Scientist: The target is segregation and condensation protein B from Campylobacterales, possibly a single domain of it: MNDEEINIMVLLLAISKMENNETLKDVMFQLENAGAFSLKESKKLIKELKNNKLIIDDKLSFSGIQKAKEAEKFFKI

The starting binder is a nanobody: QVQLVETGGGLVQPGGSLRLSCTASGFSKNQEMNTWYRQAPGKQRELVAVIITFLGLKNYTDSVRGRFTISRDNTKNMVYLQMNSLKPEDTAVYYCNVWNDGSWGQGTQVTVSS

Here is the predicted structure of the unmutated complex.
């Protein structure tokens, strides 16, 4: 498992936990402030998630939700 | 800007223990996500452990699960990797990372040998 795979899982989990009044931009700032990865990295990964249909209309698609559940299972032991 | 210093490596016998430390100076963020990687000679760098404190999550690669423990001291902004029951297969240079921009420190050598 490489760095990008870890960051994708973290990003999906963060998006899955968005509150109704939050945007993807809010999540990106939260991740940068937590020291996870930069805004530049978040923008790159969001573009990839949109291209792969894991994000549609700035929300997780059904496939995106399933991937977020897989990420949660990966990190919980 | 960000300087990563890994310490705590050394030579140990099989079954021994080491505790690695990671200090990130010049980093203005909270360091709530930290990873350890290792690279053995002739092999690709591999994930060892990850901690994501703002999500309350940890994970380990299968070969170290139950033997290694990653932890973070929030007051000192330090990350540790406790390595128990060391095996020759754990011999590698160990790297920590607090920012995923392709930058790496020098690492710390861990050698497990009789």
């Amino acid at each position: 498992m490489n760095d990008e795979e870890i960051n994708i899982m973290v990003l999906l989990l963060a998006i899955s936990k968005m509150e109704n009044n939050e945007t993807l931009k809010d999540v990106m700032f939260q991740l940068e402030n937590a020291g996870a990865f930069s805004l530049k990295e978040s923008k790159k990964l969001i573009k990839e998630l949109k291209n792969n249909k894991l994000i549609i209309d700035d929300k997780l698609s059904f496939s995106g939700i399933q991937k977020a559940k897989e990420a949660e299972k990966f990190f919980k032991i | 800007q960000v300087q990563l210093v890994e310490t705590g490596g050394g030579l140990v016998q099989p079954g021994g223990s080491l505790r690695l430390s990671c200090t990130a100076s010049g980093f203005s963020k909270n360091q709530e996500m930290n990873t350890w990687y290792r690279q053995a000679p002739g092999k690709q760098r591999e994930l060892v452990a990850v901690i994501i404190t703002f999500l309350g999550l940890k994970n380990y690669t299968d070969s170290v699960r139950g033997r290694f423990t990653i932890s973070r001291d929030n007051t000192k902004n330090m990350v540790y990797l406790q390595m128990n029951s060391l095996k020759p297969e754990d011999t590698a240079v160990y790297y920590c990372n607090v920012w995923n921009d392709g930058s790496w420190g020098q690492g710390t050598q861990v050698t497990v040998s009789s």

How does it sit?

Colleague: All the structures and effects here are computed rather than measured, with outcomes drawn from comparing predicted interfaces. Numbering is sequential along each chain, not an antibody scheme.

In CDR1, F27, K29, N30 and E32 lie along target residues 32 to 35, where a helix ends, and M33 meets target V10 and A36. In CDR2, V50, I52, L57 and N59 gather around target F75, while F54 covers target L31, A34 and A36. In CDR3, W99 rests on target G35, F37 and S38. Framework Y37 hydrogen-bonds to target D3, and L47 touches target I6.

Scientist: Taking the best design so far as the parent each time, what does N59I/V98I do?

Colleague: It ranks lower. N59 hydrogen-bonds to the backbone of target F74, which an isoleucine side chain cannot do, while V98 only grazes target G35. Losing that bond may matter, but the mutant cannot be placed reliably.

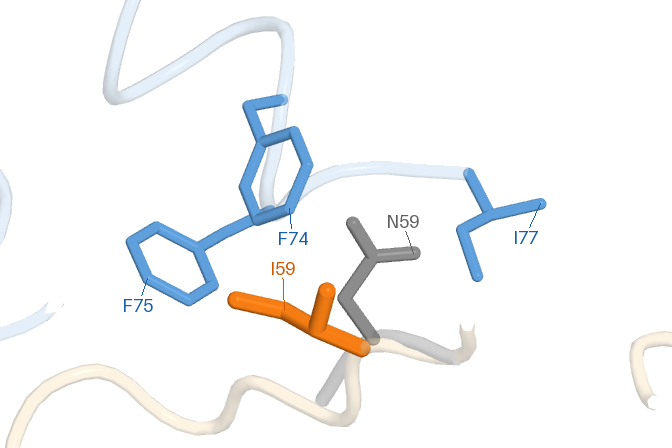
N59I laid onto the parent's pose near target F74, F75 and I77, with the old side chain gray, the new one orange and target residues blue. Only one of the repeated predictions is pictured each time, with dashes for its possible hydrogen bonds; some don't hold up in repeat predictions, and the text doesn't count them.

Scientist: What about G56D/L57G/K58E/N100Q?

Colleague: That is a predicted gain, and it becomes the parent. G57 gives up leucine's packing against target F75, but E58 forms a backbone hydrogen bond with that residue, and D56 brushes target I77. Q100 trades contact with target D3 for a backbone bond to target A36. Glycine may let CDR2 settle closer, though no swap is isolated.

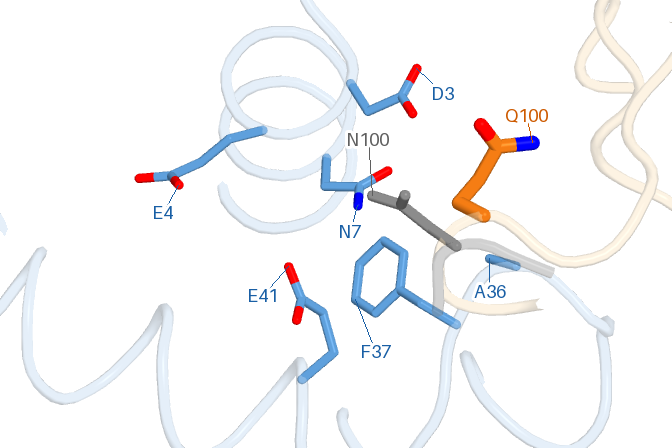
N100Q with target D3, N7, A36 and F37.

Scientist: And K29Q/Q100Y?

Colleague: It underperforms in silico. Neutral Q29 loses the salt bridge to target E32. Y100 touches target D3 and N7 but lacks the backbone bond to target A36, which W99 also stops touching. Either swap could be responsible.

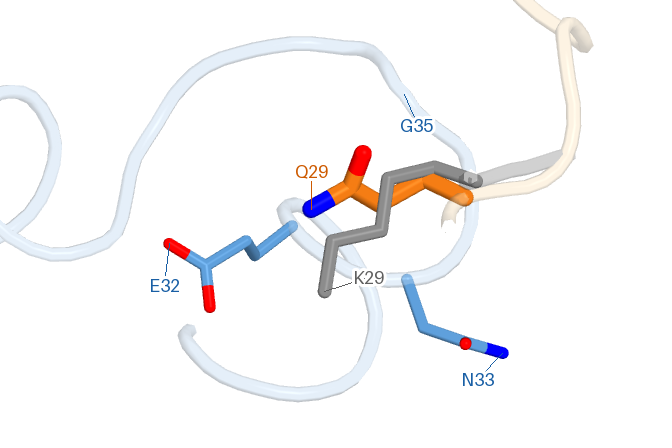
K29Q beside target E32, N33 and G35.

Scientist: How does I52L/G57K fare?

Colleague: It ranks far lower. In the parent, I52 leans on target F75, with G57 close by. Different branching and a long, charged lysine might crowd this hydrophobic spot, but the new pose is too uncertain to tell.

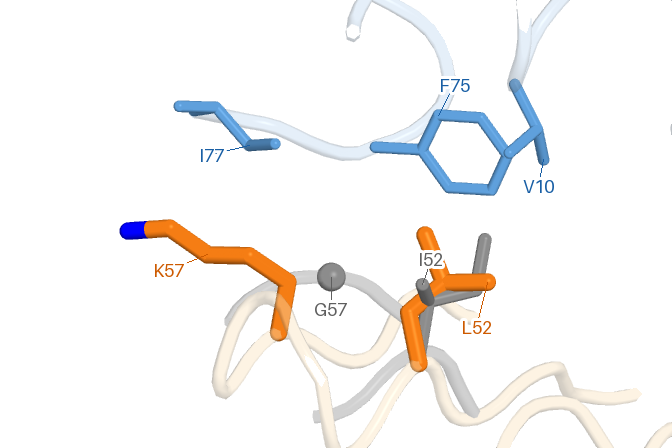
I52L/G57K with target V10, F75 and I77.

Scientist: What happens with K29H/N59S?

Colleague: The modelled interaction gets stronger, so both swaps carry forward. H29 replaces the salt bridge to target E32 with a hydrogen bond to its backbone. S59 keeps the bond to target F74 and adds contact with target F75, while Q100 regains target D3. Compact polar side chains seem to suit these sites.

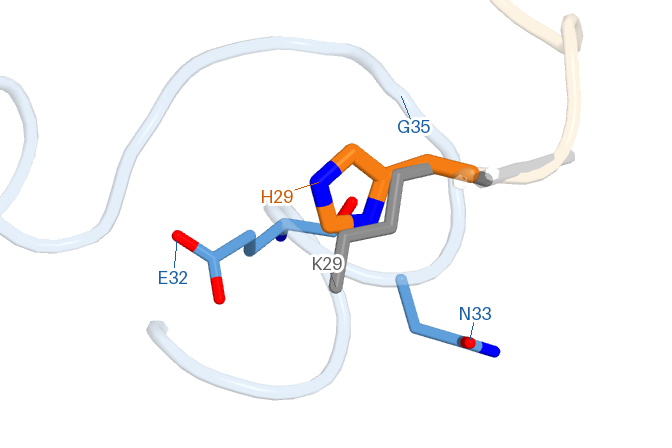
K29H beside target E32, N33 and G35.

Scientist: And Q31H/Q100E?

Colleague: A large predicted loss. Binder position 31 only skims target A34 either way, but E100 loses glutamine's contact with target D3. Repulsion between the acidic side chains is a plausible cause.

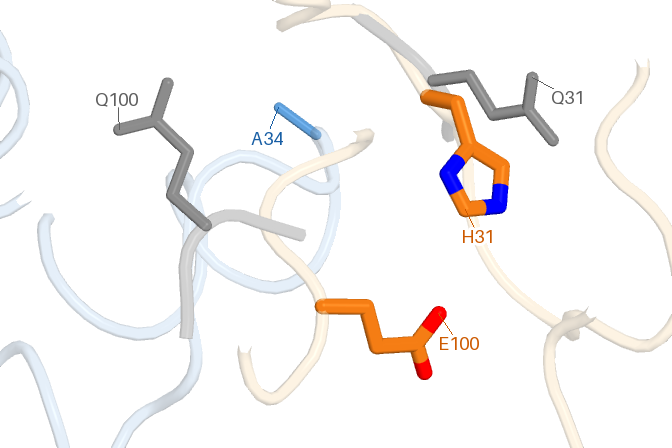
Q31H/Q100E with target A34, the parent laid onto the new pose.

Scientist: What does N30D/S59N give?

Colleague: The mutant ranks lower. D30 keeps its main-chain bonds but loses the side-chain hydrogen bond to the backbone of target N33, probably because aspartate lacks asparagine's donor group. The return to N59 also gives up contact with target F75.

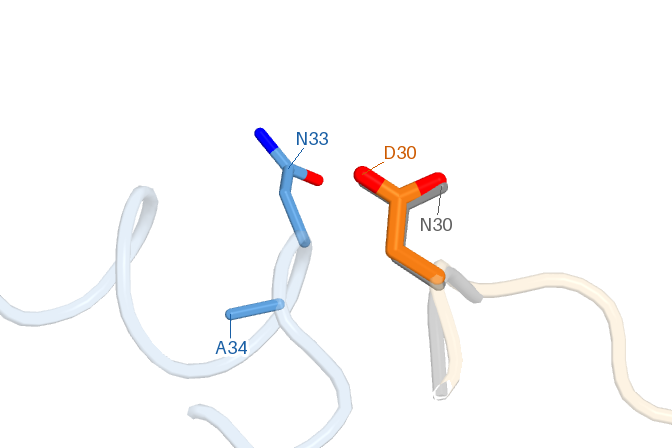
N30D next to target N33 and A34.

Scientist: How about F27P/G57I?

Colleague: It is predicted to destabilize the complex. P27 loses phenylalanine's contact with target G35. I57 nestles against target F75 and I77, yet I52's contact and E58's backbone bond with target F75 disappear, as does the main-chain bond between N30 and target N33. The added bulk may cost backbone fit.

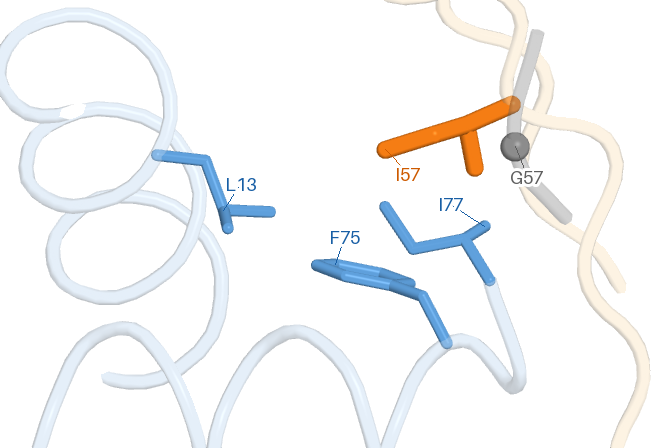
G57I among target L13, F75 and I77.

Scientist: And M33S/F54G/L55I/W99K?

Colleague: The modelled interaction gets much weaker. M33, F54 and W99 together cover target residues 34 to 38, whereas S33, G54 and K99 hardly reach the target. The pose shifts, and N30 loses its bonds to target N33. I55 finds target V10 and F75, apparently too little to replace so much hydrophobic contact.

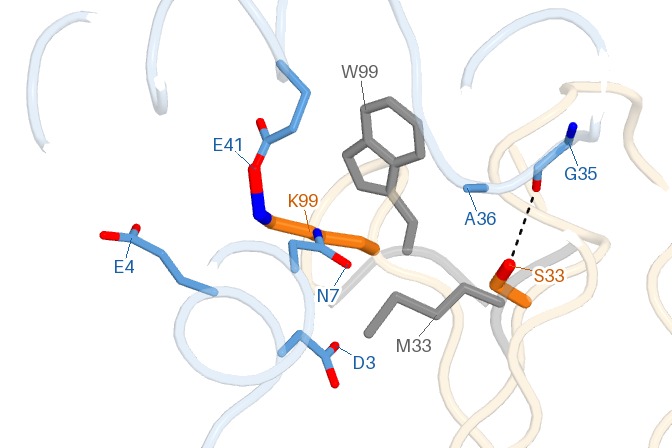
M33S/W99K with target D3, N7, G35 and A36, the parent laid onto the new pose.

Scientist: What about G57A/E58T?

Colleague: It underperforms the parent in silico. A57 sits more firmly on target F75 and I77, but T58 lacks the backbone bond to target F75, and Q100 leaves target D3. Again, extra packing at binder position 57 accompanies a lost bond next door, although threonine could be the cause.

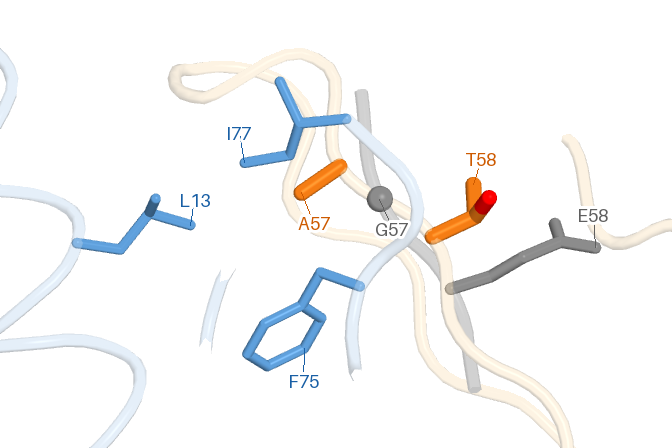
G57A/E58T with target L13, F75 and I77.

Scientist: How does F54H/G57M compare?

Colleague: It ranks far lower, with no dependable pose. Histidine is more polar than F54, which lies on nonpolar target L31, A34 and A36, and methionine adds bulk where glycine sits near target F75. Both could hurt.

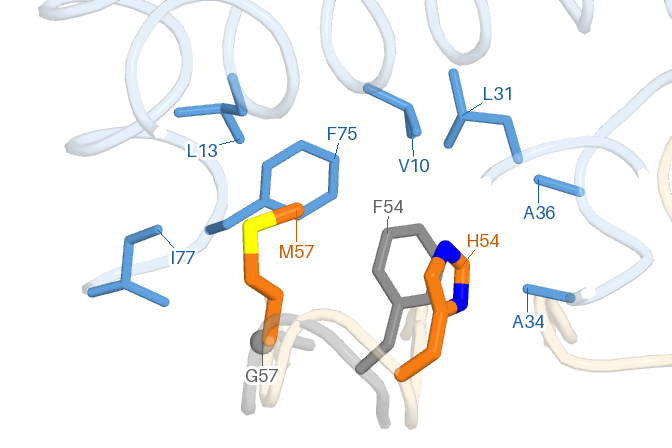
F54H/G57M with target L31, A34, A36, F75 and I77.

Scientist: And V50T/F54N?

Colleague: The predicted loss is large. Both swaps put polar groups at hydrophobic contacts, those of V50 with target F75 and F54 with the patch around target L31. Burying such groups is usually costly, though the mutant's own contacts remain unresolved.

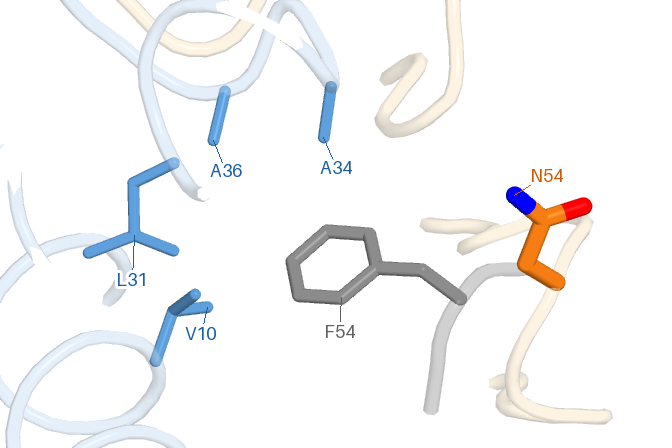
F54N laid onto the parent's pose, with target V10, L31, A34 and A36.

Scientist: What does I52V/T53S do?

Colleague: It outperforms the parent in silico and takes its place. V52 still touches target F75, and S53, like the threonine before it, makes no lasting target contact. Neighboring F54 now also reaches target V10. Trimming a carbon from each residue may let that ring seat better.

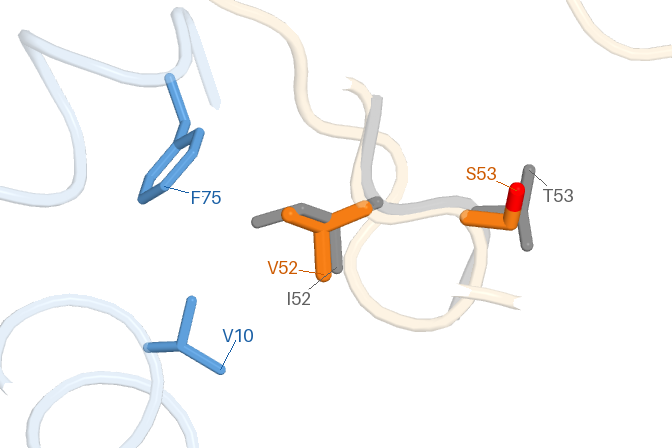
I52V/T53S with target V10 and F75.

Scientist: And N30Y/Q100M?

Colleague: It is predicted to destabilize the complex greatly. Y30 loses asparagine's hydrogen bonds to target N33 and G35, and binder F27, H29 and E32 lose packing too. M100 moves from target D3 to target G35 and F37. Tyrosine may be too large for CDR1's close fit.

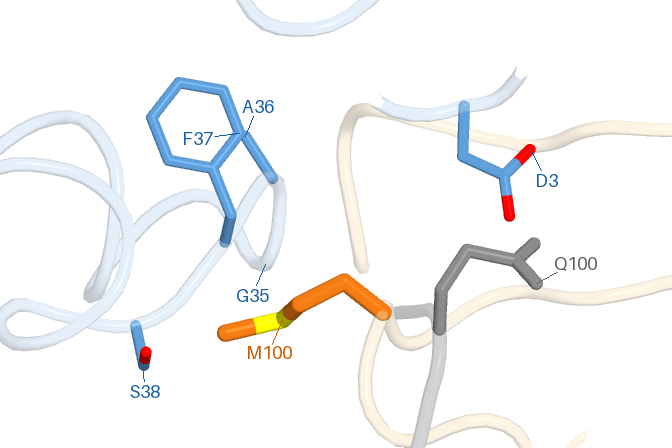
Q100M with target D3, G35 and F37.

Scientist: How about M33Y/F54Y/L55F/S59P?

Colleague: This mutant ranks far lower, and its placement is uncertain. Larger side chains replace those fitted against target V10, L13 and A36, so crowding is possible. Proline also removes the serine hydroxyl suited to bonding with the backbone of target F74.

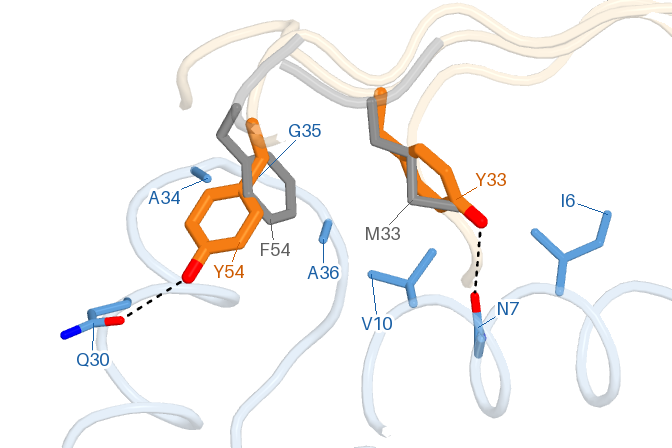
M33Y/F54Y with target I6, V10, A34 and A36.

Scientist: What happens with H29G/N30D?

Colleague: The modelled interaction weakens sharply. G29 lets go of target E32, and D30 still touches target A34 but no longer bonds to target N33 or G35. The earlier N30D mutant keeps its main-chain bonds, so glycine's flexibility may add to the damage here.

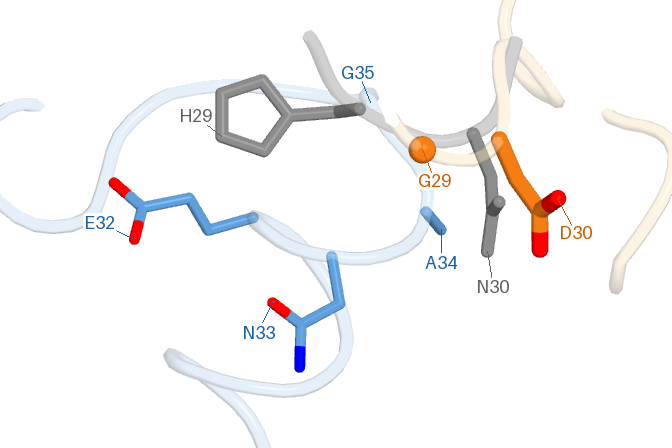
H29G/N30D along target E32, N33, A34 and G35.

Scientist: And F27Q/F54Y/G57T/S59D?

Colleague: It underperforms by a wide margin in silico. Q27 removes the ring touching target G35, Y54 brings a hydroxyl to a nonpolar patch, T57 adds bulk, and D59 lacks a side-chain donor for target F74. Without a trustworthy pose, these are only candidate causes.

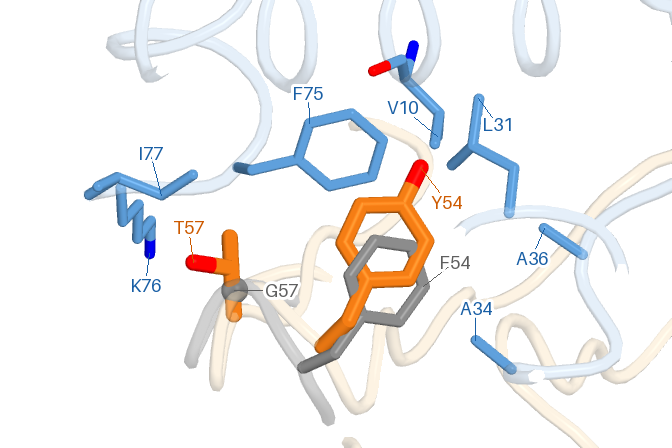
F54Y/G57T laid onto the parent's pose, with target V10, L31, F75 and I77.

Scientist: Which design comes out best overall?

Colleague: The one carrying K29H/I52V/T53S/G56D/L57G/K58E/N59S/N100Q. It ranks far higher than the start, and its interface is predicted with confidence.

Its sequence is: QVQLVETGGGLVQPGGSLRLSCTASGFSHNQEMNTWYRQAPGKQRELVAVIVSFLDGESYTDSVRGRFTISRDNTKNMVYLQMNSLKPEDTAVYYCNVWQDGSWGQGTQVTVSS

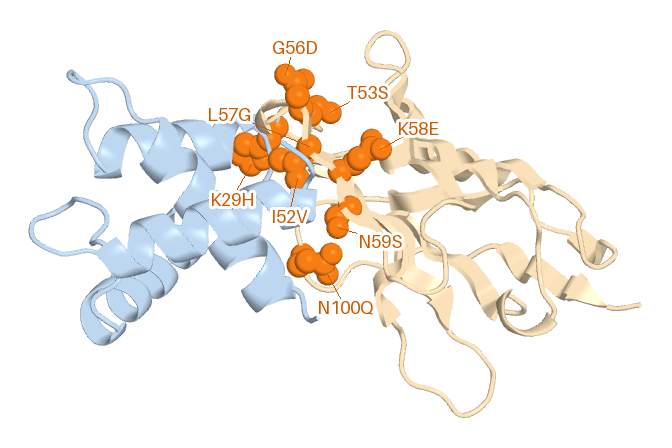
The final complex, with the target pale blue, the binder pale orange and side chains that differ from the start as orange spheres.

Scientist: So what does this target want from a binder?

Colleague: The swaps come in groups, so individual preferences are inferences. The predictions favor hydrogen bonds to the target's backbone in two regions. Along target residues 32 to 35, that means binder H29, E32 and especially N30, with F27 alongside. At target F74 and F75, it means a small donor like S59 and the main chain of E58, with glycine at binder position 57.

They also favor closely fitted hydrophobic side chains: M33 and F54 on target V10 and A36, V50 and V52 on target F75, L55 by target L13, and W99 over target F37. Neutral Q100 suits the spot beside target D3.

They disfavor acids at binder positions 30 and 100, tyrosine at 30, anything more polar or much smaller than phenylalanine at 54, and added bulk at 57, where extra packing does not appear to repay a lost backbone bond.